The target is a signal transduction histidine kinase dimerisation/phosphoacceptor domain-containing protein from Acidobacteriota.

Target sequence: MVPDELSNSHPNSKDPADQLAEYRAKLEEVADLVARIRHEINNPLTGVLGQAQLLLREDLNERARKRAQTIEELAIRIRDIVAQLRQVQRPVSDKRDGEAAHSGSG

Starting nanobody binder, numbered sequentially along the chain: QVQLVESGGGLVQAGGSLRLSCAASGSLSSIDWVGWYRQAPGKERELVAAIYLSDGSTYYADSVKGRFTISRDNAKNTVYLQMNSLKPEDTAVYYCAAFRTSPRTDYWGQGTQVTVSS

Modelled complex:
Amino acid sequence: MVPDELSNSHPNSKDPADQLAEYRAKLEEVADLVARIRHEINNPLTGVLGQAQLLLREDLNERARKRAQTIEELAIRIRDIVAQLRQVQRPVSDKRDGEAAHSGSG
Amino acid sequence: QVQLVESGGGLVQAGGSLRLSCAASGSLSSIDWVGWYRQAPGKERELVAAIYLSDGSTYYADSVKGRFTISRDNAKNTVYLQMNSLKPEDTAVYYCAAFRTSPRTDYWGQGTQVTVSS
């Protein structure tokens, strides 16, 4: 049994179709937010990468070179972690539109 | 082994446009990202724009955001920098650079001059 939290946004409606539409809208909102945050993190992170790469072109002593390399490596790691957020996708259940089109041609 | 050749630089009046090209001699399939850098006389080289080749995401420095666009050809061996609404402060030598993460390798072009006159 699903708890009543599905009804807390619409206390006067228990229609399963309305609840499903509400969940779909919330999932779209989350996916859009995640995509924006991913972009917003990648921008300054790429700036950090670019600075580290420019530093590594300079004549650096061993200590400074190692610090620049570490900064570059950490920025790449963060980039890779943030890239995993691409797995958070908008809902693909436009089944009303997609199912009608696919099942009609099927 | 990748060799980069920039082209498309030149003299343009303020408010004008130029399109820079960065042609790679080999496949960019092993390259993780490409950046455009610039260096004005007496100033340090700075990153202007970058594109990550795996997912096409882009970066722009604040000074060029909204005016410059980085993109790549579907043929995959050329990266472009479209520069619109050019200002005299955009005058610089523009360098293309390509980066592979593993093993770490960077390739740099020799640069192309962009001069924006008032």
């Amino acid at each position: 049994m699903v708890p009543d939290e599905l009804s807390n946004s619409h206390p006067n409606s228990k229609d399963p179709a309305d609840q499903l539409a509400e969940y779909r809208a919330k999932l779209e909102e989350v996916a859009d937010l995640v995509a924006r945050i991913r972009h917003e993190i990648n921008n300054p992170l790429t700036g950090v990468l670019g600075q580290a790469q420019l530093l590594l072109r300079e004549d650096l002593n061993e200590r400074a070179r190692k610090r620049a390399q570490t900064i570059e490596e950490l920025a790449i790691r963060i980039r890779d972690i943030v890239a995993q957020l691409r797995q958070v996708q908008r809902p693909v259940s436009d089944k009303r539109d997609g199912e009608a089109a696919h099942s009609g041609s099927g | 082994q990748v060799q980069l050749v920039e082209s498309g630089g030149g003299l343009v009046q303020a408010g004008g446009s130029l399109r820079l090209s960065c042609a790679a001699s080999g496949s960019l399939s092993s390259i993780d990202w490409v950046g455009w850098y610039r260096q004005a006389p007496g100033k340090e080289r700075e990153l202007v724009a970058a594109i990550y080749l795996s997912d096409g995401s882009t970066y722009y420095a604040d000074s060029v955001k909204g005016r410059f666009t980085i993109s790549r050809d579907n043929a995959k061996n050329t990266v472009y920098l479209q520069m619109n609404s050019l200002k005299p402060e955009d005058t610089a030598v523009y360098y293309c650079a390509a980066f592979r993460t593993s093993p770490r390798t960077d390739y740099w072009g020799q640069g192309t001059q962009v001069t924006v006159s008032s």

All structures and binding effects described here are predicted by computation, not measured in a laboratory.

The first design combines the binder substitutions Y52F, D55G and T101K, and its predicted binding is much weaker than that of the starting sequence. Originally, Y52 in CDR2 hydrogen-bonds to target T46 and rests against target R79, D55 forms a salt bridge with target R86, and T101 in CDR3 touches target I76. The substitutions remove the hydrogen-bonding hydroxyl and the negative charge, and put a positive charge beside a hydrophobic residue. Any of these could matter, and the variant cannot be placed reliably on the target. The starting sequence remains the running best.

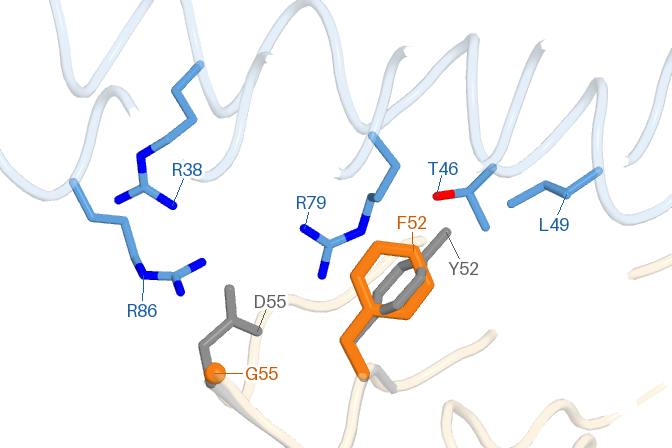
Y52F and D55G, overlaid on the earlier pose near target T46, R79 and R86, with old side chains gray, new ones orange and target residues blue. Here and below, any dashes link polar atoms that lie close in one sampled model; the text counts only contacts that most of the models share.

With W33I, A50H and Y52E, predicted affinity decreases sharply. In the running best, W33 in CDR1 lies against target L49 and Q53, while A50 in CDR2 only grazes target T46. The design removes two large aromatic surfaces and enlarges a small residue, which could spoil the fit in several places. With no dependable pose, these effects cannot be separated.

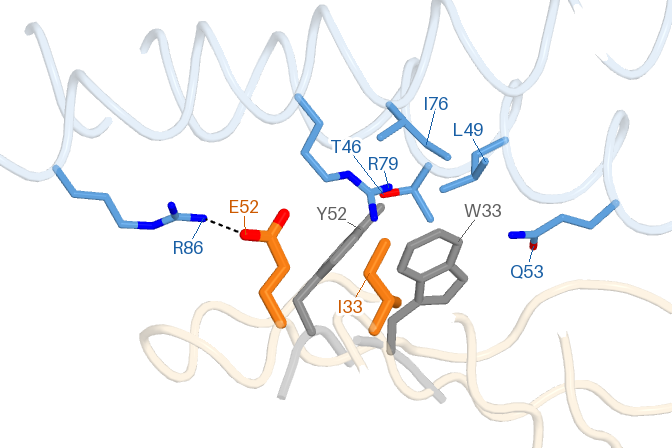
Y52E and W33I, shown with target T46, L49, Q53 and R79.

Three CDR3 substitutions, R100E, T101L and T105I, are together predicted to destabilize the complex greatly. Of the original residues, only T101 has a steady target contact, with I76, and leucine would seem a reasonable partner for that isoleucine. The old contacts therefore do not explain the result, and the new binding mode is uncertain.

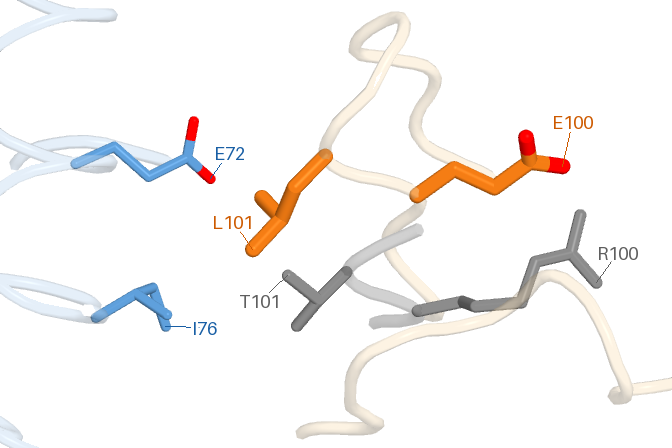
T101L and R100E, shown with target E72 and I76.

Y52R on its own makes predicted binding far weaker. The binder's tyrosine offers a hydroxyl to target T46 and a flat ring to target R79. Arginine gives up the ring and would bring a positive charge near another arginine. Lost packing and repulsion are plausible causes, though no trustworthy pose is available to confirm them.

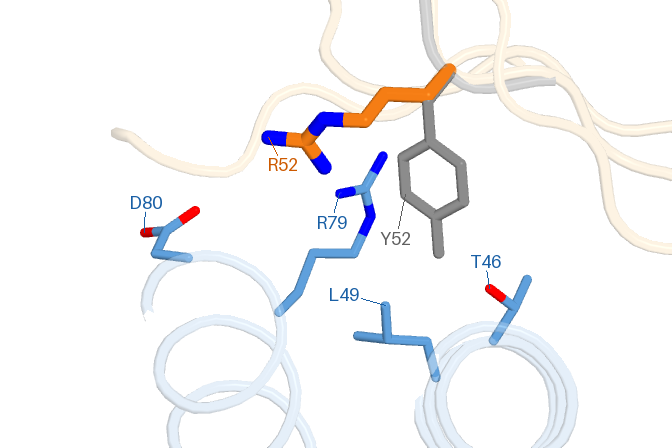
Y52R, overlaid on the earlier pose near target T46, L49 and R79.

For F99Q in CDR3, predicted affinity falls steeply. Binder F99 sits against target Q53. Glutamine could in principle hydrogen-bond to that residue, but the variant finds no well-defined position on the target. A hydrophobic side chain may be needed here, either for the contact or to hold the loop's shape.

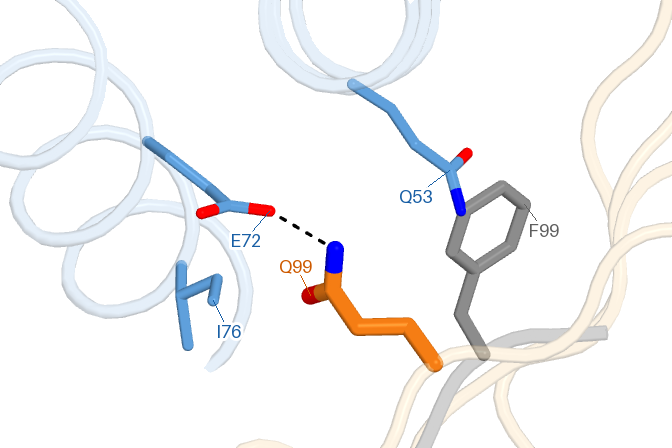
F99Q, shown with target Q53, E72 and I76.

The substitution D55E is predicted to destabilize the complex severely. Glutamate keeps the charge that binder D55 uses to pair with target R86, but it is one methylene group longer, and the design no longer settles into a clear pose. This suggests that charge alone is not enough, and that the short reach of aspartate matters to the contact or to the CDR2 turn.

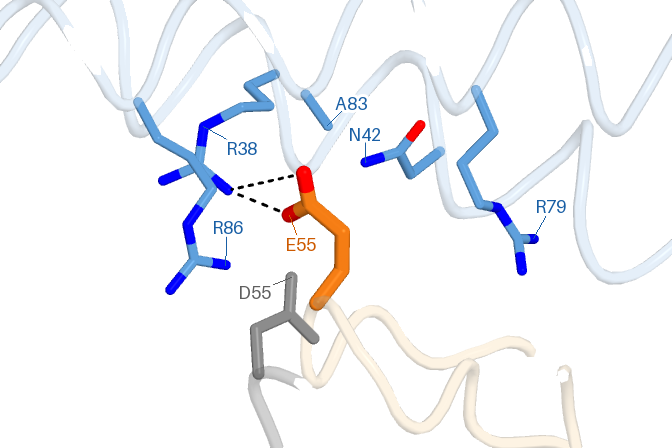
D55E, shown with target N42, R79 and R86.

At the same binder position, D55Y gives much weaker predicted binding. Tyrosine cannot make the salt bridge to target R86 and needs far more room. Its placement is uncertain, but the result agrees with D55E in pointing to a preference for a short side chain.

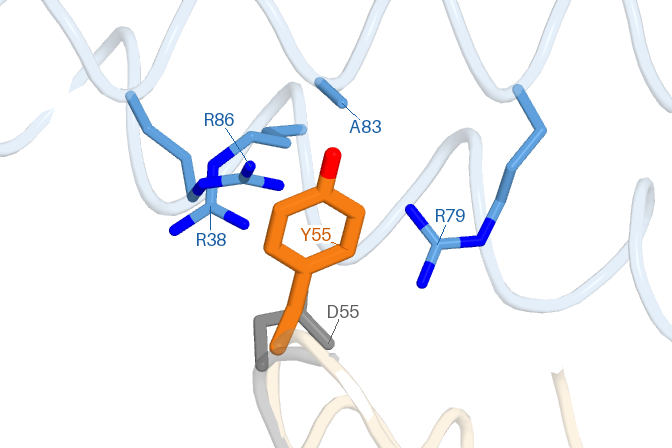
D55Y, overlaid on the earlier pose near target R38, R79 and R86.

D32N in CDR1 leaves predicted affinity essentially unchanged. Neither the aspartate nor the similarly shaped asparagine makes a lasting contact with the target, which probably explains why removing the charge matters so little. The substitution is not kept.

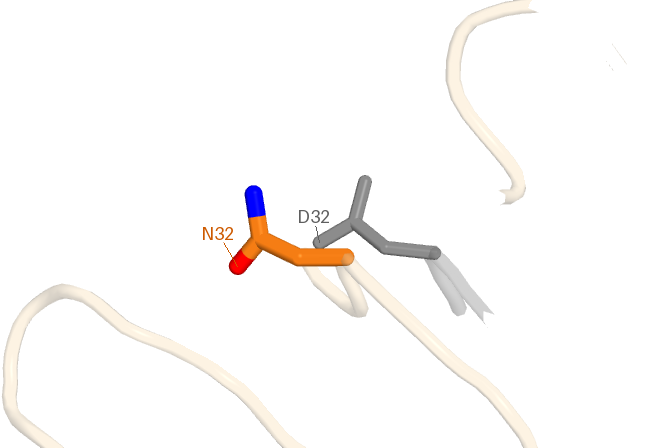
D32N, with no target residue close enough to be drawn.

With A50Y, the complex is predicted to be far less stable. Binder A50 makes only a glancing contact with target T46, which might look like room to grow, yet the tyrosine variant has no convincing pose. The earlier design containing A50H also fared badly, so a ring here may crowd the target or neighboring binder residues.

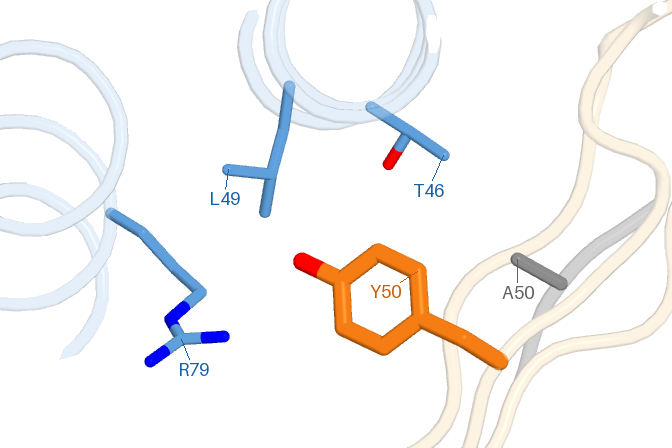
A50Y, shown with target T46, L49 and R79.

The design with Y52F, Y59L and R104N shows a large decrease in predicted affinity. In the running best, Y59 in CDR2 covers target N43, T46 and G47, and R104 in CDR3 forms a salt bridge with target E72. The substitutions shrink that cover, remove the charge and delete the hydroxyl through which Y52 bonds to target T46. The resulting pose is unreliable, and no one substitution can be blamed.

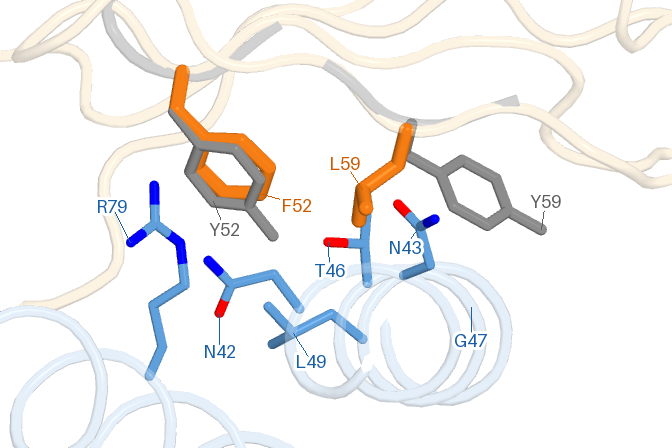
Y52F and Y59L, overlaid on the earlier pose near target N43, T46, G47 and R79.

W33K, Y52Q and D55E together make predicted binding weaker. The binder's rings facing target L49 and T46 become flexible polar chains, which are probably poorer packing partners, and the acid facing target R86 is lengthened. D55E is already unfavorable alone, and without a credible pose the share of the other two is unknown.

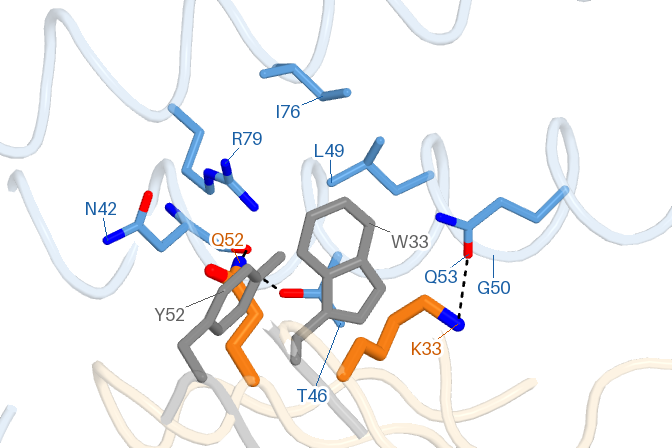
W33K and Y52Q, shown with target T46, L49, Q53 and R79.

Combining Y52L, D55H and R104E is predicted to destabilize the complex strongly. Leucine cannot hydrogen-bond to target T46, histidine lacks the negative charge that pairs with target R86, and glutamate at binder position 104 would face the like-charged target E72. Losing both salt bridges is a plausible cause, although the new contacts cannot be established.

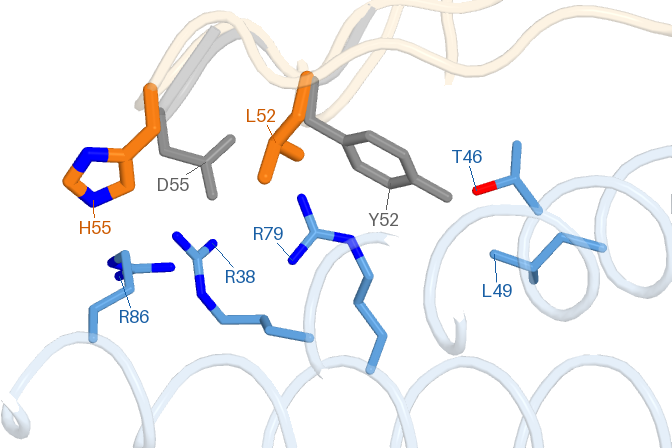
Y52L and D55H, overlaid on the earlier pose near target T46, R79 and R86.

For W33T, Y52R and D55W, predicted affinity decreases markedly. Threonine offers target L49 and Q53 much less surface than tryptophan does, Y52R is unfavorable by itself, and a bulky ring replaces the acid paired with target R86. The variant has no well-supported pose, and the starting sequence is still the running best.

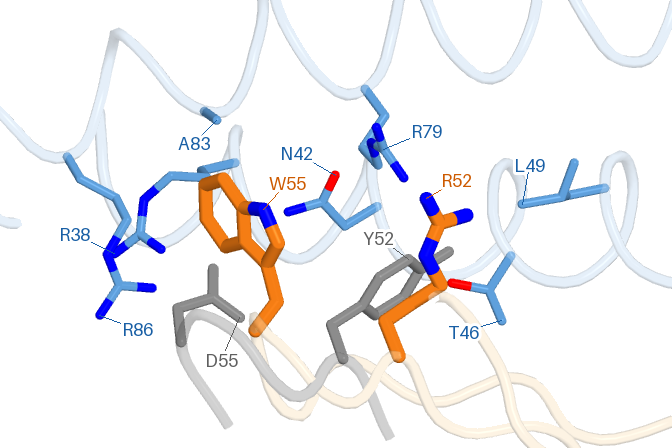
Y52R and D55W, shown with target T46, R79 and R86.

The CDR3 substitutions F99L, T101L and S102R are predicted to stabilize the complex greatly. L99 stays hydrophobic but only brushes target Q53 and E72, while L101 keeps the contact with target I76 using a more nonpolar side chain. Where S102 has no steady partner, R102 forms a salt bridge with target D80.

The interface also shifts elsewhere. Binder W33 gains contacts with target T46 and G50, including a hydrogen bond to the T46 backbone, while binder Y52 lets go of target T46 and binder Y59 leaves target N43. The new charge pair and the altered packing may both help, but no substitution is isolated, and T101L also appears in an earlier unfavorable design. All three are carried forward in the new running best.

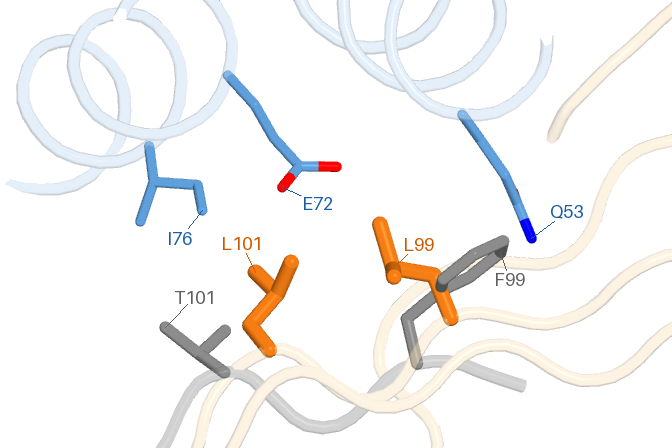
F99L and T101L, shown with target Q53, E72 and I76.

On this background, Y52K makes predicted binding much weaker. Binder Y52 now lies against target L49 and R79, and the lysine variant cannot be positioned with confidence. As with Y52R, a flexible positive chain replaces a ring beside a target arginine. Since the hydrogen bond to target T46 is already gone, lost packing or repulsion is the likelier explanation.

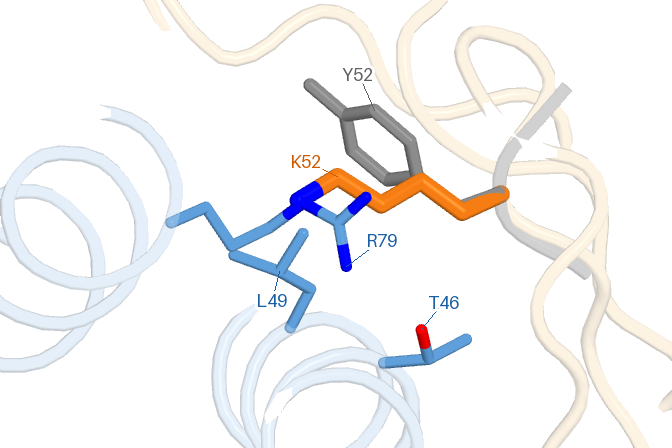
Y52K, overlaid on the earlier pose near target T46, L49 and R79.

With W33F, predicted affinity increases. Phenylalanine keeps the contacts with target T46, L49 and G50, but gives up tryptophan's hydrogen bond to the T46 backbone and its contact with target Q53. Elsewhere, binder S57 gains a hydrogen bond to target T46, and binder D106 loses touch with target Q53. The smaller ring may fit more comfortably over the helix at G50, where there is no side chain in the way. This design becomes the running best.

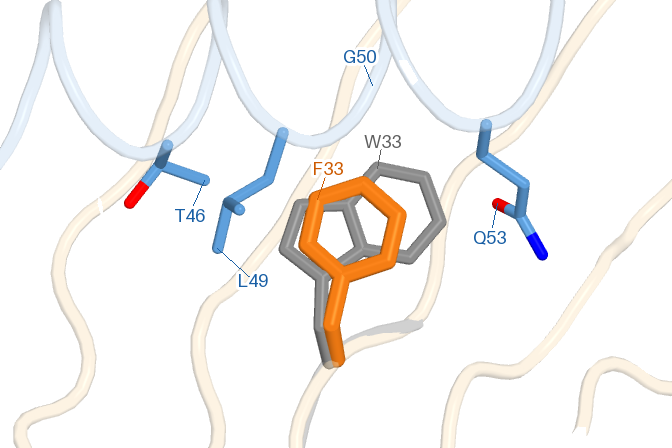
W33F, shown with target T46, L49, G50 and Q53.

Y59R is predicted to destabilize the complex substantially. Binder Y59 lies over target T46 and G47, where glycine leaves an exposed patch of helix that a flat ring can cover. A flexible, charged arginine probably covers it less well, though its pose is too uncertain to tell. The tyrosine stays.

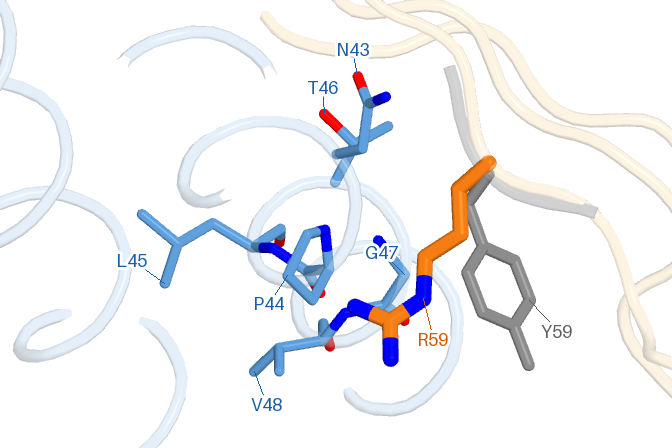
Y59R, overlaid on the earlier pose near target N43, T46 and G47.

F33L, Y52T and the CDR3 substitution A97Q together give far weaker predicted binding. L33 still touches target T46 and L49 but no longer reaches G50. T52 hydrogen-bonds to target T46 in place of the tyrosine's contacts with target L49 and R79. Q97 rests against target Q53 and hydrogen-bonds to it, where alanine hardly makes contact, and binder L99 and R104 also engage Q53.

Against these gains, binder Y37 loses its hydrogen bond to target Q53, binder S57 loses its bond to target T46, and binder D55 loses a salt bridge, which in the running best is with target R79. The new hydrogen bonds seem largely to displace existing ones while two rings are lost. The individual effects cannot be separated, and none of the substitutions is kept.

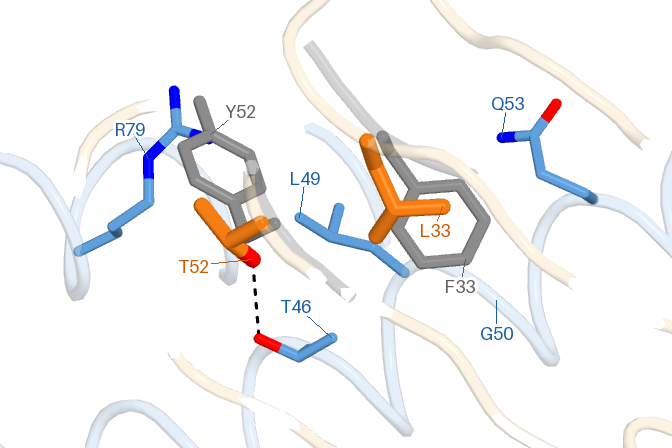
F33L and Y52T, shown with target T46, L49, G50, Q53 and R79.

The best design overall carries W33F, F99L, T101L and S102R. Its predicted binding is much stronger than that of the starting nanobody, and its modelled interface is moderately confident.

Final sequence: QVQLVESGGGLVQAGGSLRLSCAASGSLSSIDFVGWYRQAPGKERELVAAIYLSDGSTYYADSVKGRFTISRDNAKNTVYLQMNSLKPEDTAVYYCAALRLRPRTDYWGQGTQVTVSS

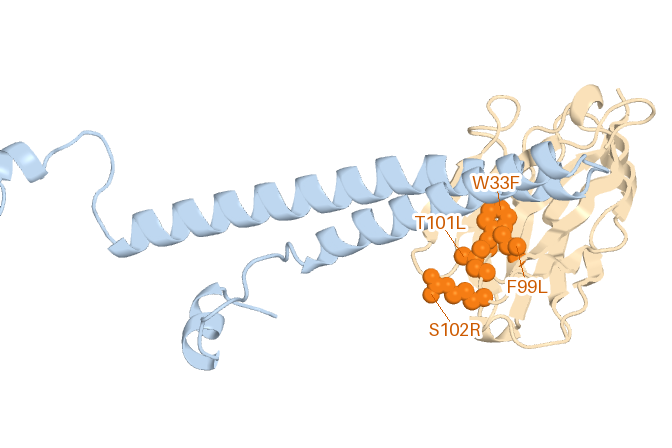
The whole final complex, with the target pale blue, the binder pale orange and the side chains that differ from the start as orange spheres.

Against this target, the predictions favor aromatic cover for the helical surface around T46, G47, L49 and G50. Binder position 33 does better with phenylalanine than with tryptophan, and tyrosine is the best residue tried at 52 and 59. The binder's framework extends this surface, with L47 against target G47, G50 and Q51, Y37 and R45 against target L54, and W108 against target Q53 and R57, although these positions are untested.

Polar contacts surround that core. Binder D55 pairs with target R79 and hydrogen-bonds to target N42, binder S57 bonds to target T46 and R79, and binder Y37 and the A98 backbone bond to target Q53. In CDR3, the favored combination has leucines at 99 and 101, the latter against target I76, and arginines at 102 and 104. Binder R104 pairs with target E72, while the R102 salt bridge to target D80 appears on its introduction but is not among the final design's main contacts.

The predictions disfavor a positive charge at binder positions 52 and 59, a large ring at 50, glutamine at 99 and a longer side chain at 55, even one with the same charge. They also argue against trading well-seated rings for new hydrogen bonds.